A methionine lay on one strand of the target, its flexible, greasy side chain touched by two different loops of a nanobody. Around it, aromatic and aliphatic residues mingled with charged ones. The target was a lipocalin-like domain-containing protein from Chitinophaga, and the nanobody was altered one mutation at a time. Every complex here was modeled and every binding outcome predicted, with nothing measured.

Target sequence: MNSIYSLLVSSFLYLACTNAKPNQTNGKITGRWLPVKSVMSCVEDGKKTFDKTDSSFSPNDVMVFKDNGVLEDGGQRYEAYTIDLQTKQLTLQEGGGYGITFKIRTMNPEELVIFREDEEIFKNKKRQMKLEIYFRRI

Starting nanobody: EVQLVESGGGVVQPGGSLRLSCVASRIFSLGKFMAWYRQTPGNQRDWLATITSSGSTTYADSVKGRFTVSRDNAKNTVYLQMNSLRPEDTALYYCRDLFTGYWGQGTLVTVSS

Backbone model:
């Protein structure tokens, strides 16, 4: 009984929070993903100071996530990845043990949307930055 | 290892010009969104300009018309051309890869008569 309710609540919350117009996370990061746009925004003390979209991606920017944790990045920067579906985190790893972690907003058979946020607080002033990257499966 | 290196800072008279450079290391490509910031003592780093990989730019009002950001992707370099410099432009200038969040070490610009 609790397992069924926990599963249904988990699935429902998943669907309500992550599955808007099928954007649920299902663990299918593997495959070929073409980035189609990146959006960078910055908010300082509640006021947007910067908001810019970059759509200048090419077929050479395709990222290939392999089953064994290998990442083939056309830019030759990232060589491995890890993914945690419970926390909805994707970490891209480069040489020397460095990595960058994104949150997964959407991952369905056709669309991957990842983002990261940074917050700086200095003398009670807050700066929030958000980067979103939109991919299409190919 | 060092990922971004700024250079070109120095001492200049009011009304003068300087060109700053930011070079990514061989291991890392120049990012899709690159930005320049500056910092005066006791204050947060202030955003100045952003440039995309396609060359599209955005500037803070305080520098619009005087500063120009550009990039050379083949050289993994982004530039900040600063014209009509004022004493209030005195600061430590940083480049940043907005994709990774990485900062350079900074280059000092002093504008004094």

Residues are numbered sequentially along each chain, without an antibody numbering scheme. Each step began from the best design so far, and only improvements were carried forward.

The first step was S29D, at a CDR1 serine that only grazed the target's R77. It was predicted to diminish binding greatly. The variant could not be placed on the target with confidence, so its contacts offered no explanation.

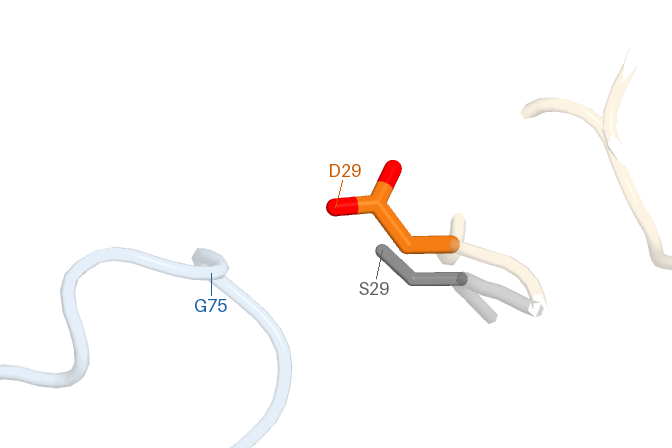
S29D near the target's G75, overlaid on the earlier pose, with the old side chain gray, the new one orange and target residues blue. Dashes in these pictures mark polar contacts in a single prediction; only those that persist from model to model count as bonds in the text.

T57D changed a CDR2 threonine that made slight contact with the target's K52. The mutation was predicted to be helpful and was kept. The aspartate also just brushed K52, though attraction between their opposite charges may have contributed. Elsewhere, the binder's R26 gained a salt bridge with the target's E94.

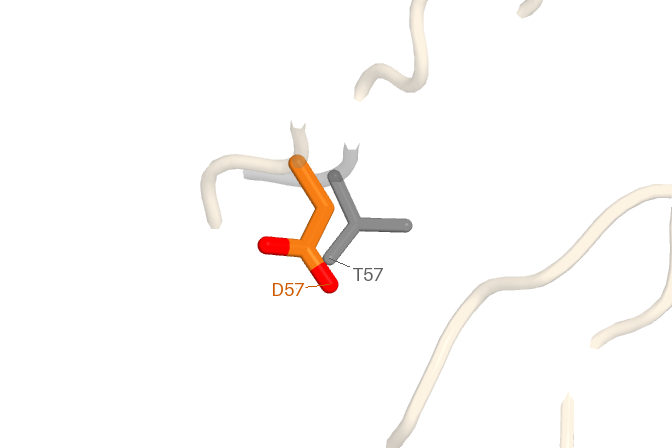
T57D, with no target residue close enough to be drawn.

F33Y added a hydroxyl to a CDR1 ring nestled among the target's S38, V39, M40, K52, T53, D54 and L131. The prediction was a large loss of binding. The tyrosine made hydrogen bonds to S38 and the backbone of D54, but no longer rested against V39, T53 or L131. Accommodating the hydroxyl probably disturbed a close fit.

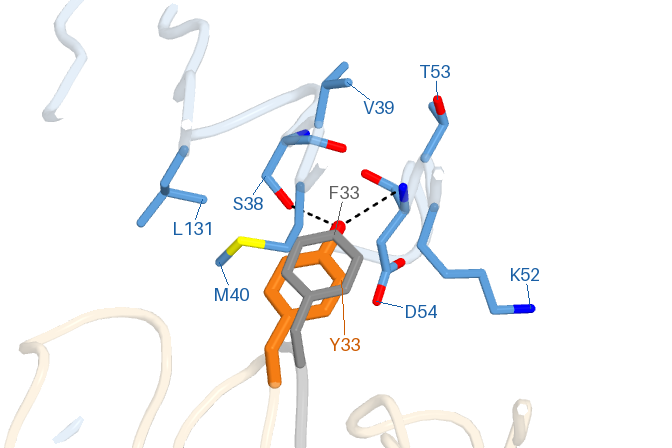
F33Y among the target's S38, V39, M40, K52, T53, D54 and L131.

In CDR2, T52A trimmed a threonine that lay against the target's K52 and D54 and hydrogen-bonded to the latter. This was predicted to boost binding, and it joined T57D in the best design so far. Alanine touched only D54, while the binder's L30 and K32 gained contact with the target's F57 and S38, respectively. Removing the branched side chain may have let neighboring CDR1 settle more closely.

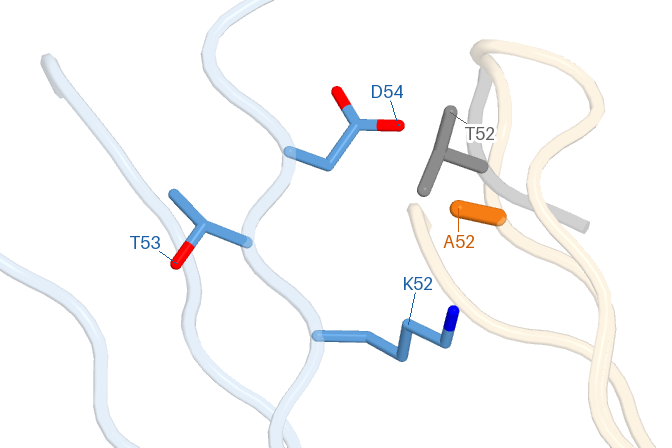
T52A beside the target's K52, T53 and D54.

F99N replaced a CDR3 ring that pressed against the target's Y78, F102, L131 and I133, while its backbone hydrogen-bonded to R116. It was predicted to be harmful. Asparagine retained only the L131 contact, presumably because a small polar amide covered this hydrophobic patch poorly.

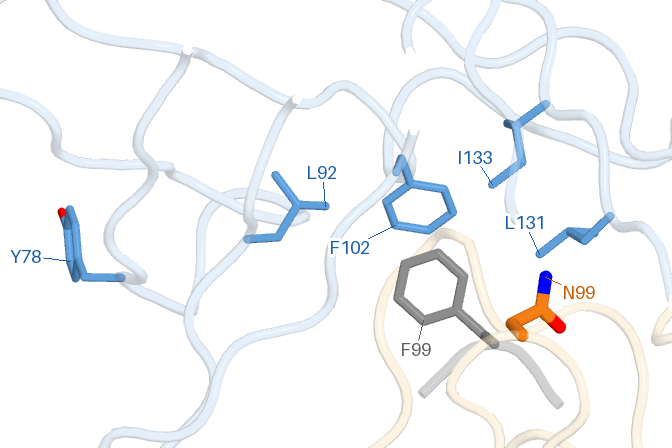
F99N with the target's Y78, L92, F102, L131 and I133.

R26S removed a CDR1 arginine with mixed surroundings: a salt bridge to the target's E94, but also the like charge of R77 nearby. Predicted binding fell sharply. Serine found no lasting partner and the nanobody shifted, suggesting that the arginine's hold had outweighed the repulsion.

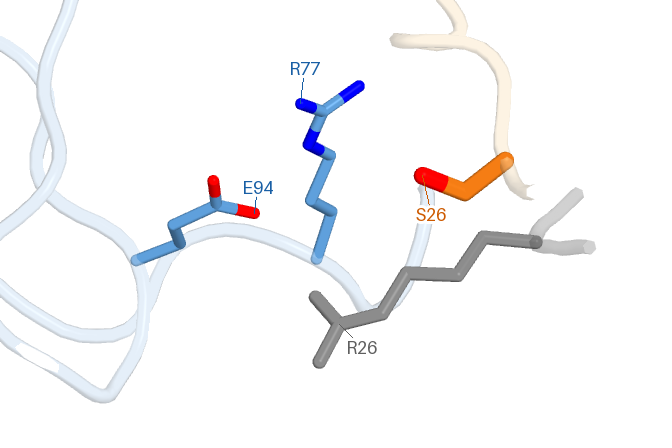
R26S with the target's R77 and E94.

F99L returned to the CDR3 phenylalanine lying against the target's Y78, F102, L131 and I133. The swap was predicted to be harmless but no improvement, so phenylalanine stayed. Leucine leaned on the target's I100 and F102 and preserved the backbone hydrogen bond to R116. Apparently a sufficiently long hydrophobic side chain could stand in for the ring.

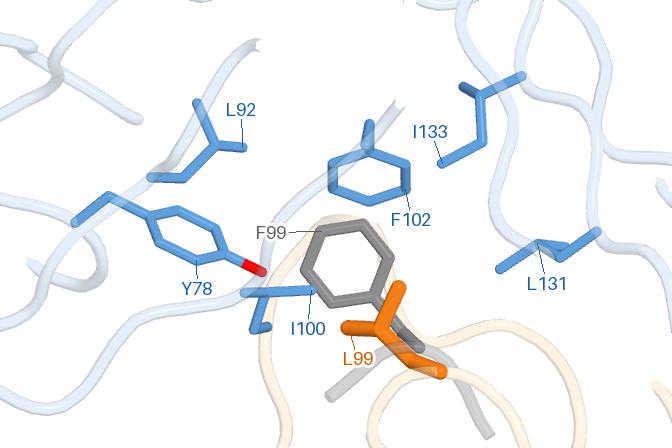
F99L with the target's Y78, L92, I100, F102, L131 and I133.

A52K put a long, positive side chain where the binder's alanine touched the target's D54. Binding was predicted to stay about the same, and alanine was retained. The lysine formed a salt bridge with D54, hydrogen-bonded to the target's S56 and reached its F57. However, the pose moved and the binder's L30 lost the target's P35 and F57, which may have canceled the gains.

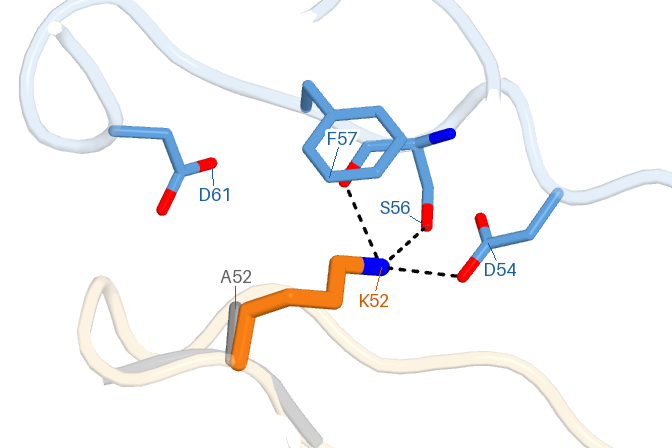
A52K with the target's D54, S56, F57 and D61, the old binder overlaid on the new pose.

F33Y was then tried with T52A in place, where the phenylalanine contacted the target's S38, V39, M40, K52, D54 and L131. Again it was predicted to be very harmful. Tyrosine made the same hydrogen bonds as before and this time kept L131, but the binder's L30 and K32 came away from the target's F57 and S38. The added polar bonds seemed unable to repay the disruption to CDR1.

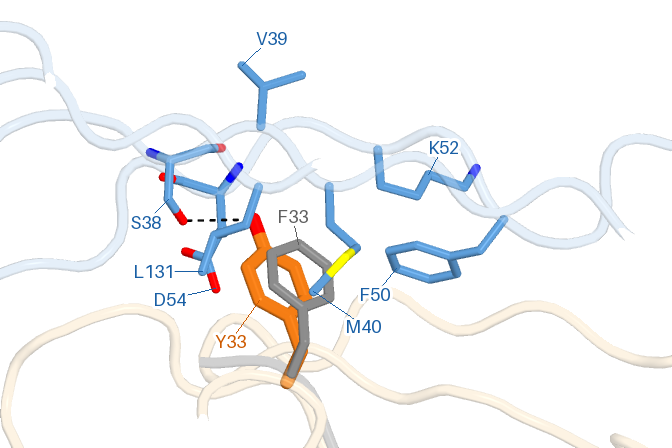
F33Y among the target's S38, V39, M40, F50, K52, D54 and L131.

L98K introduced a charge at a CDR3 leucine that rested on the target's M40 and made a backbone hydrogen bond to R116. This step was predicted to diminish binding severely. Lysine still touched M40 and gained a salt bridge with the target's E120, but the R116 bond disappeared and the pose changed. A charged group was probably a poor match for the surface around the methionine.

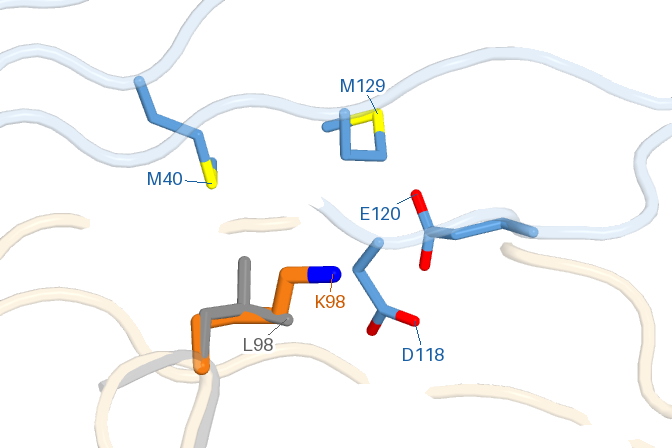
L98K with the target's M40, D118, E120 and M129.

S54F enlarged a CDR2 serine linked to the target's D54 by a backbone hydrogen bond. The mutation was predicted to be harmful. Phenylalanine lay against the target's S56 instead, likely a poor exchange for a hydrogen bond on this polar surface.

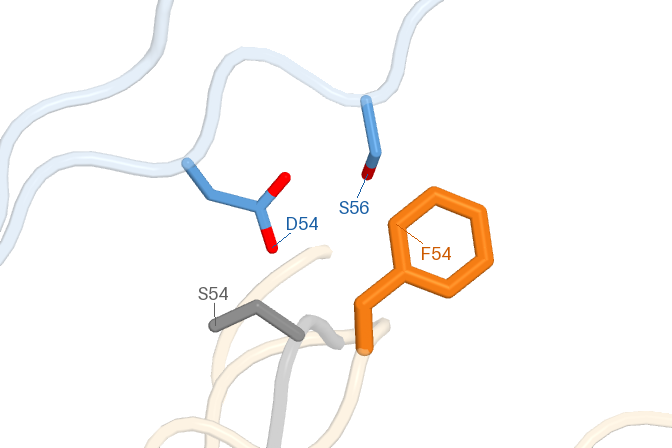
S54F beside the target's D54 and S56.

Back in CDR1, L30Y altered a leucine tucked against the target's P35, F57 and M63. A steep drop in binding was predicted. Tyrosine kept M63 but traded the others for the target's D73 and Y78, as though the longer, rigid ring could not fit where leucine had sat.

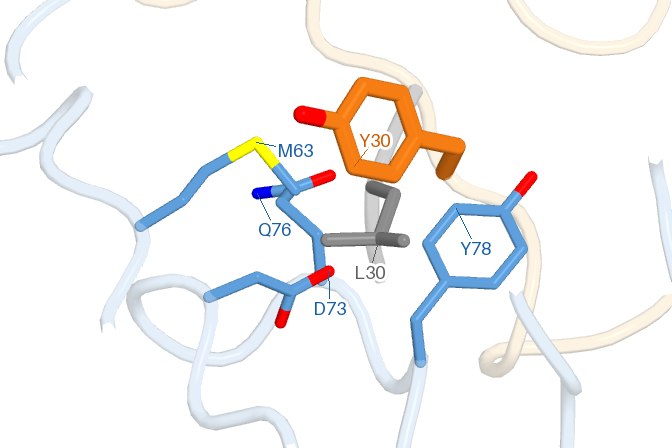
L30Y with the target's M63, D73, Q76 and Y78, the old binder overlaid on the new pose.

L30N gave that same leucine, on the target's P35, F57 and M63, a polar replacement of similar size. It too was predicted to diminish binding greatly. Asparagine held no consistent contact with the target, suggesting that the patch needed hydrophobic character as well as a suitable size.

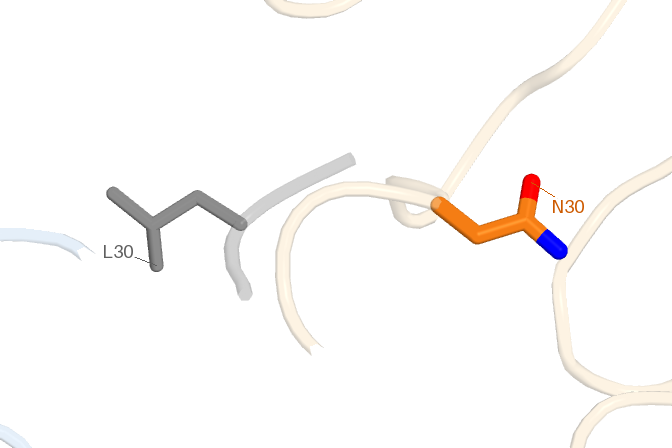
L30N, with the old binder overlaid on the new pose and no target residue near enough to be drawn.

F99V placed valine where the CDR3 ring met the target's Y78, F102, L131 and I133. It was predicted to be very harmful. The backbone bond to the target's R116 survived, but of the packing partners only L131 remained. Since leucine had been tolerated and even asparagine had cost less, reach and shape probably mattered alongside hydrophobicity: valine is short and branches right next to the backbone.

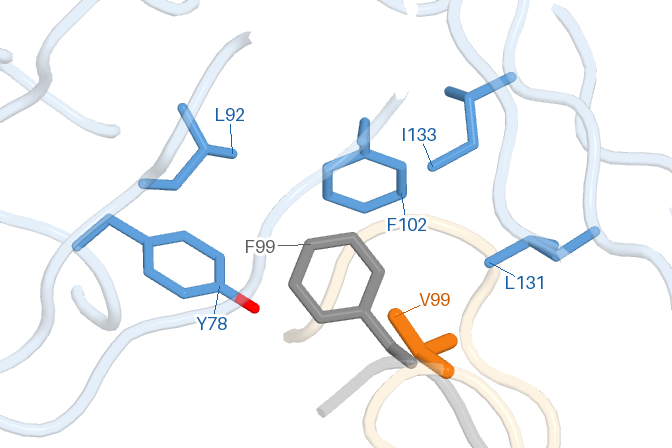
F99V with the target's Y78, L92, F102, L131 and I133.

K32R exchanged one positive residue for another in CDR1, where lysine touched the target's S38, D54 and F57 and hydrogen-bonded to the backbone of its S56. The mutation was predicted to boost binding and became part of the best design so far. Arginine kept those packing partners, hydrogen-bonded to S56 and added a salt bridge with D54. Its broad guanidinium group was plausibly better at engaging the aspartate and serine together.

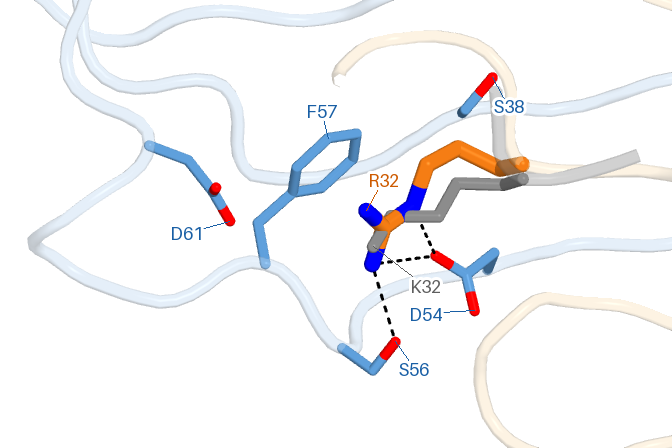
K32R with the target's S38, D54, S56, F57 and D61.

L30N was repeated on this background, in which the binder's leucine reached the target's I133 and F135 as well as P35, F57 and M63. Once more, predicted binding suffered heavily. Asparagine merely skimmed the target's D61, consistent with the loss of a hydrophobic anchor.

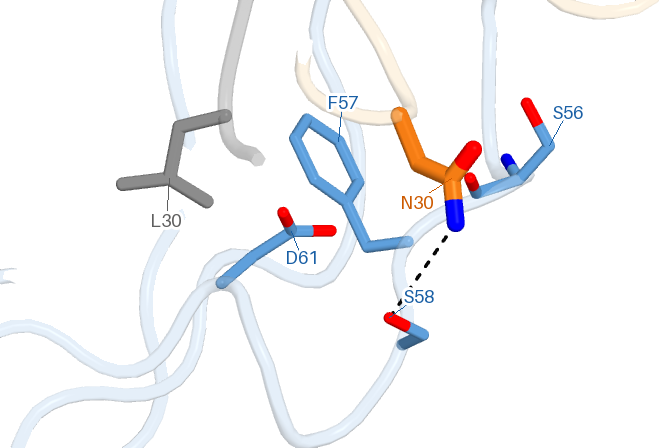
L30N with the target's S56, F57, S58 and D61, the old binder overlaid on the new pose.

R32E reversed the charge of the binder's new arginine, which engaged the target's S38, D54, S56 and F57. The reversal was predicted to be highly harmful. Glutamate made no stable contact and the nanobody moved, most likely because attraction to D54 had become repulsion.

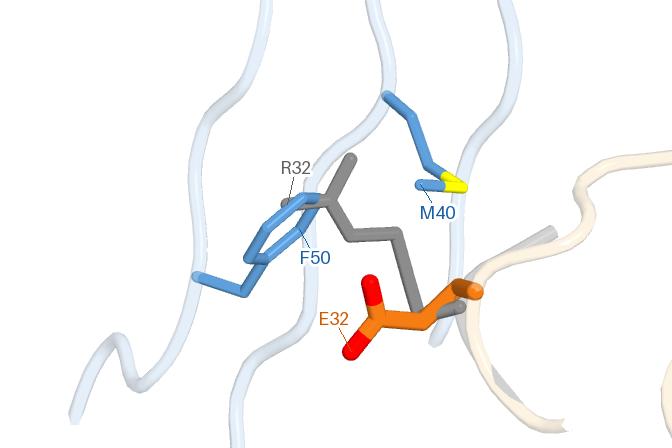
R32E with the target's M40 and F50, the old binder overlaid on the new pose.

S54R brought arginine to the CDR2 serine that now held the target's D54 through both backbone and side-chain hydrogen bonds. It was predicted to diminish binding by a wide margin. The arginine lay against the target's S56 without pairing with D54, and the binder's R32 lost its own salt bridge to that aspartate. As with phenylalanine here, a bulky side chain seemed unable to reproduce serine's close hydrogen bonding.

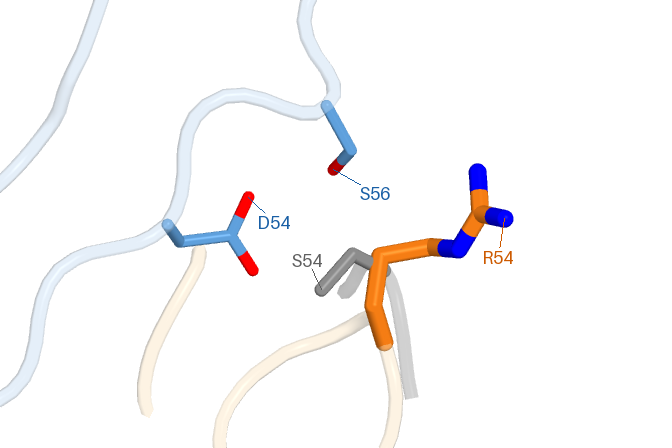
S54R beside the target's D54 and S56.

The best design overall was K32R+T52A+T57D. It was predicted to bind far better than the starting nanobody, and its interface was modeled with confidence.

Final nanobody: EVQLVESGGGVVQPGGSLRLSCVASRIFSLGRFMAWYRQTPGNQRDWLATIASSGSDTYADSVKGRFTVSRDNAKNTVYLQMNSLRPEDTALYYCRDLFTGYWGQGTLVTVSS

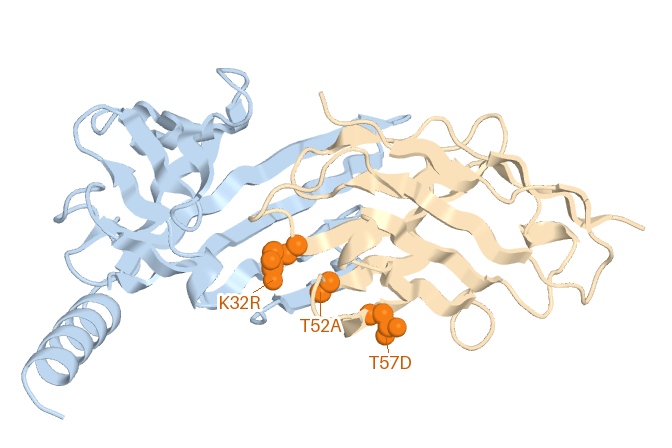
The final complex, with the target pale blue, the binder pale orange and the side chains of K32R+T52A+T57D as orange spheres.

For this target, the predictions favored hydrophobic anchors of particular shapes. In CDR1, these were L30 on the target's patch around P35, F57 and M63, and F33 against its M40 and L131. In CDR3, they were L98 on the target's M40, and phenylalanine or leucine at position 99 beside its F102. Around the target's D54, the preferred binder residues were arginine at 32, serine at 54 and alanine at 52, where lysine did about as well. Aspartate at binder position 57 and arginine at 26 were also favored, although R26 had no steady contact in the final model. Framework residues such as Q44 and W47 touched the target too, but were never varied.

The predictions argued against tyrosine at binder positions 30 or 33, asparagine at 30 or 99, valine at 99, lysine at 98, serine at 26, bulk at 54 and negative charge at 29 or 32. A new hydrogen bond or salt bridge looked most promising when it left the hydrophobic anchors seated.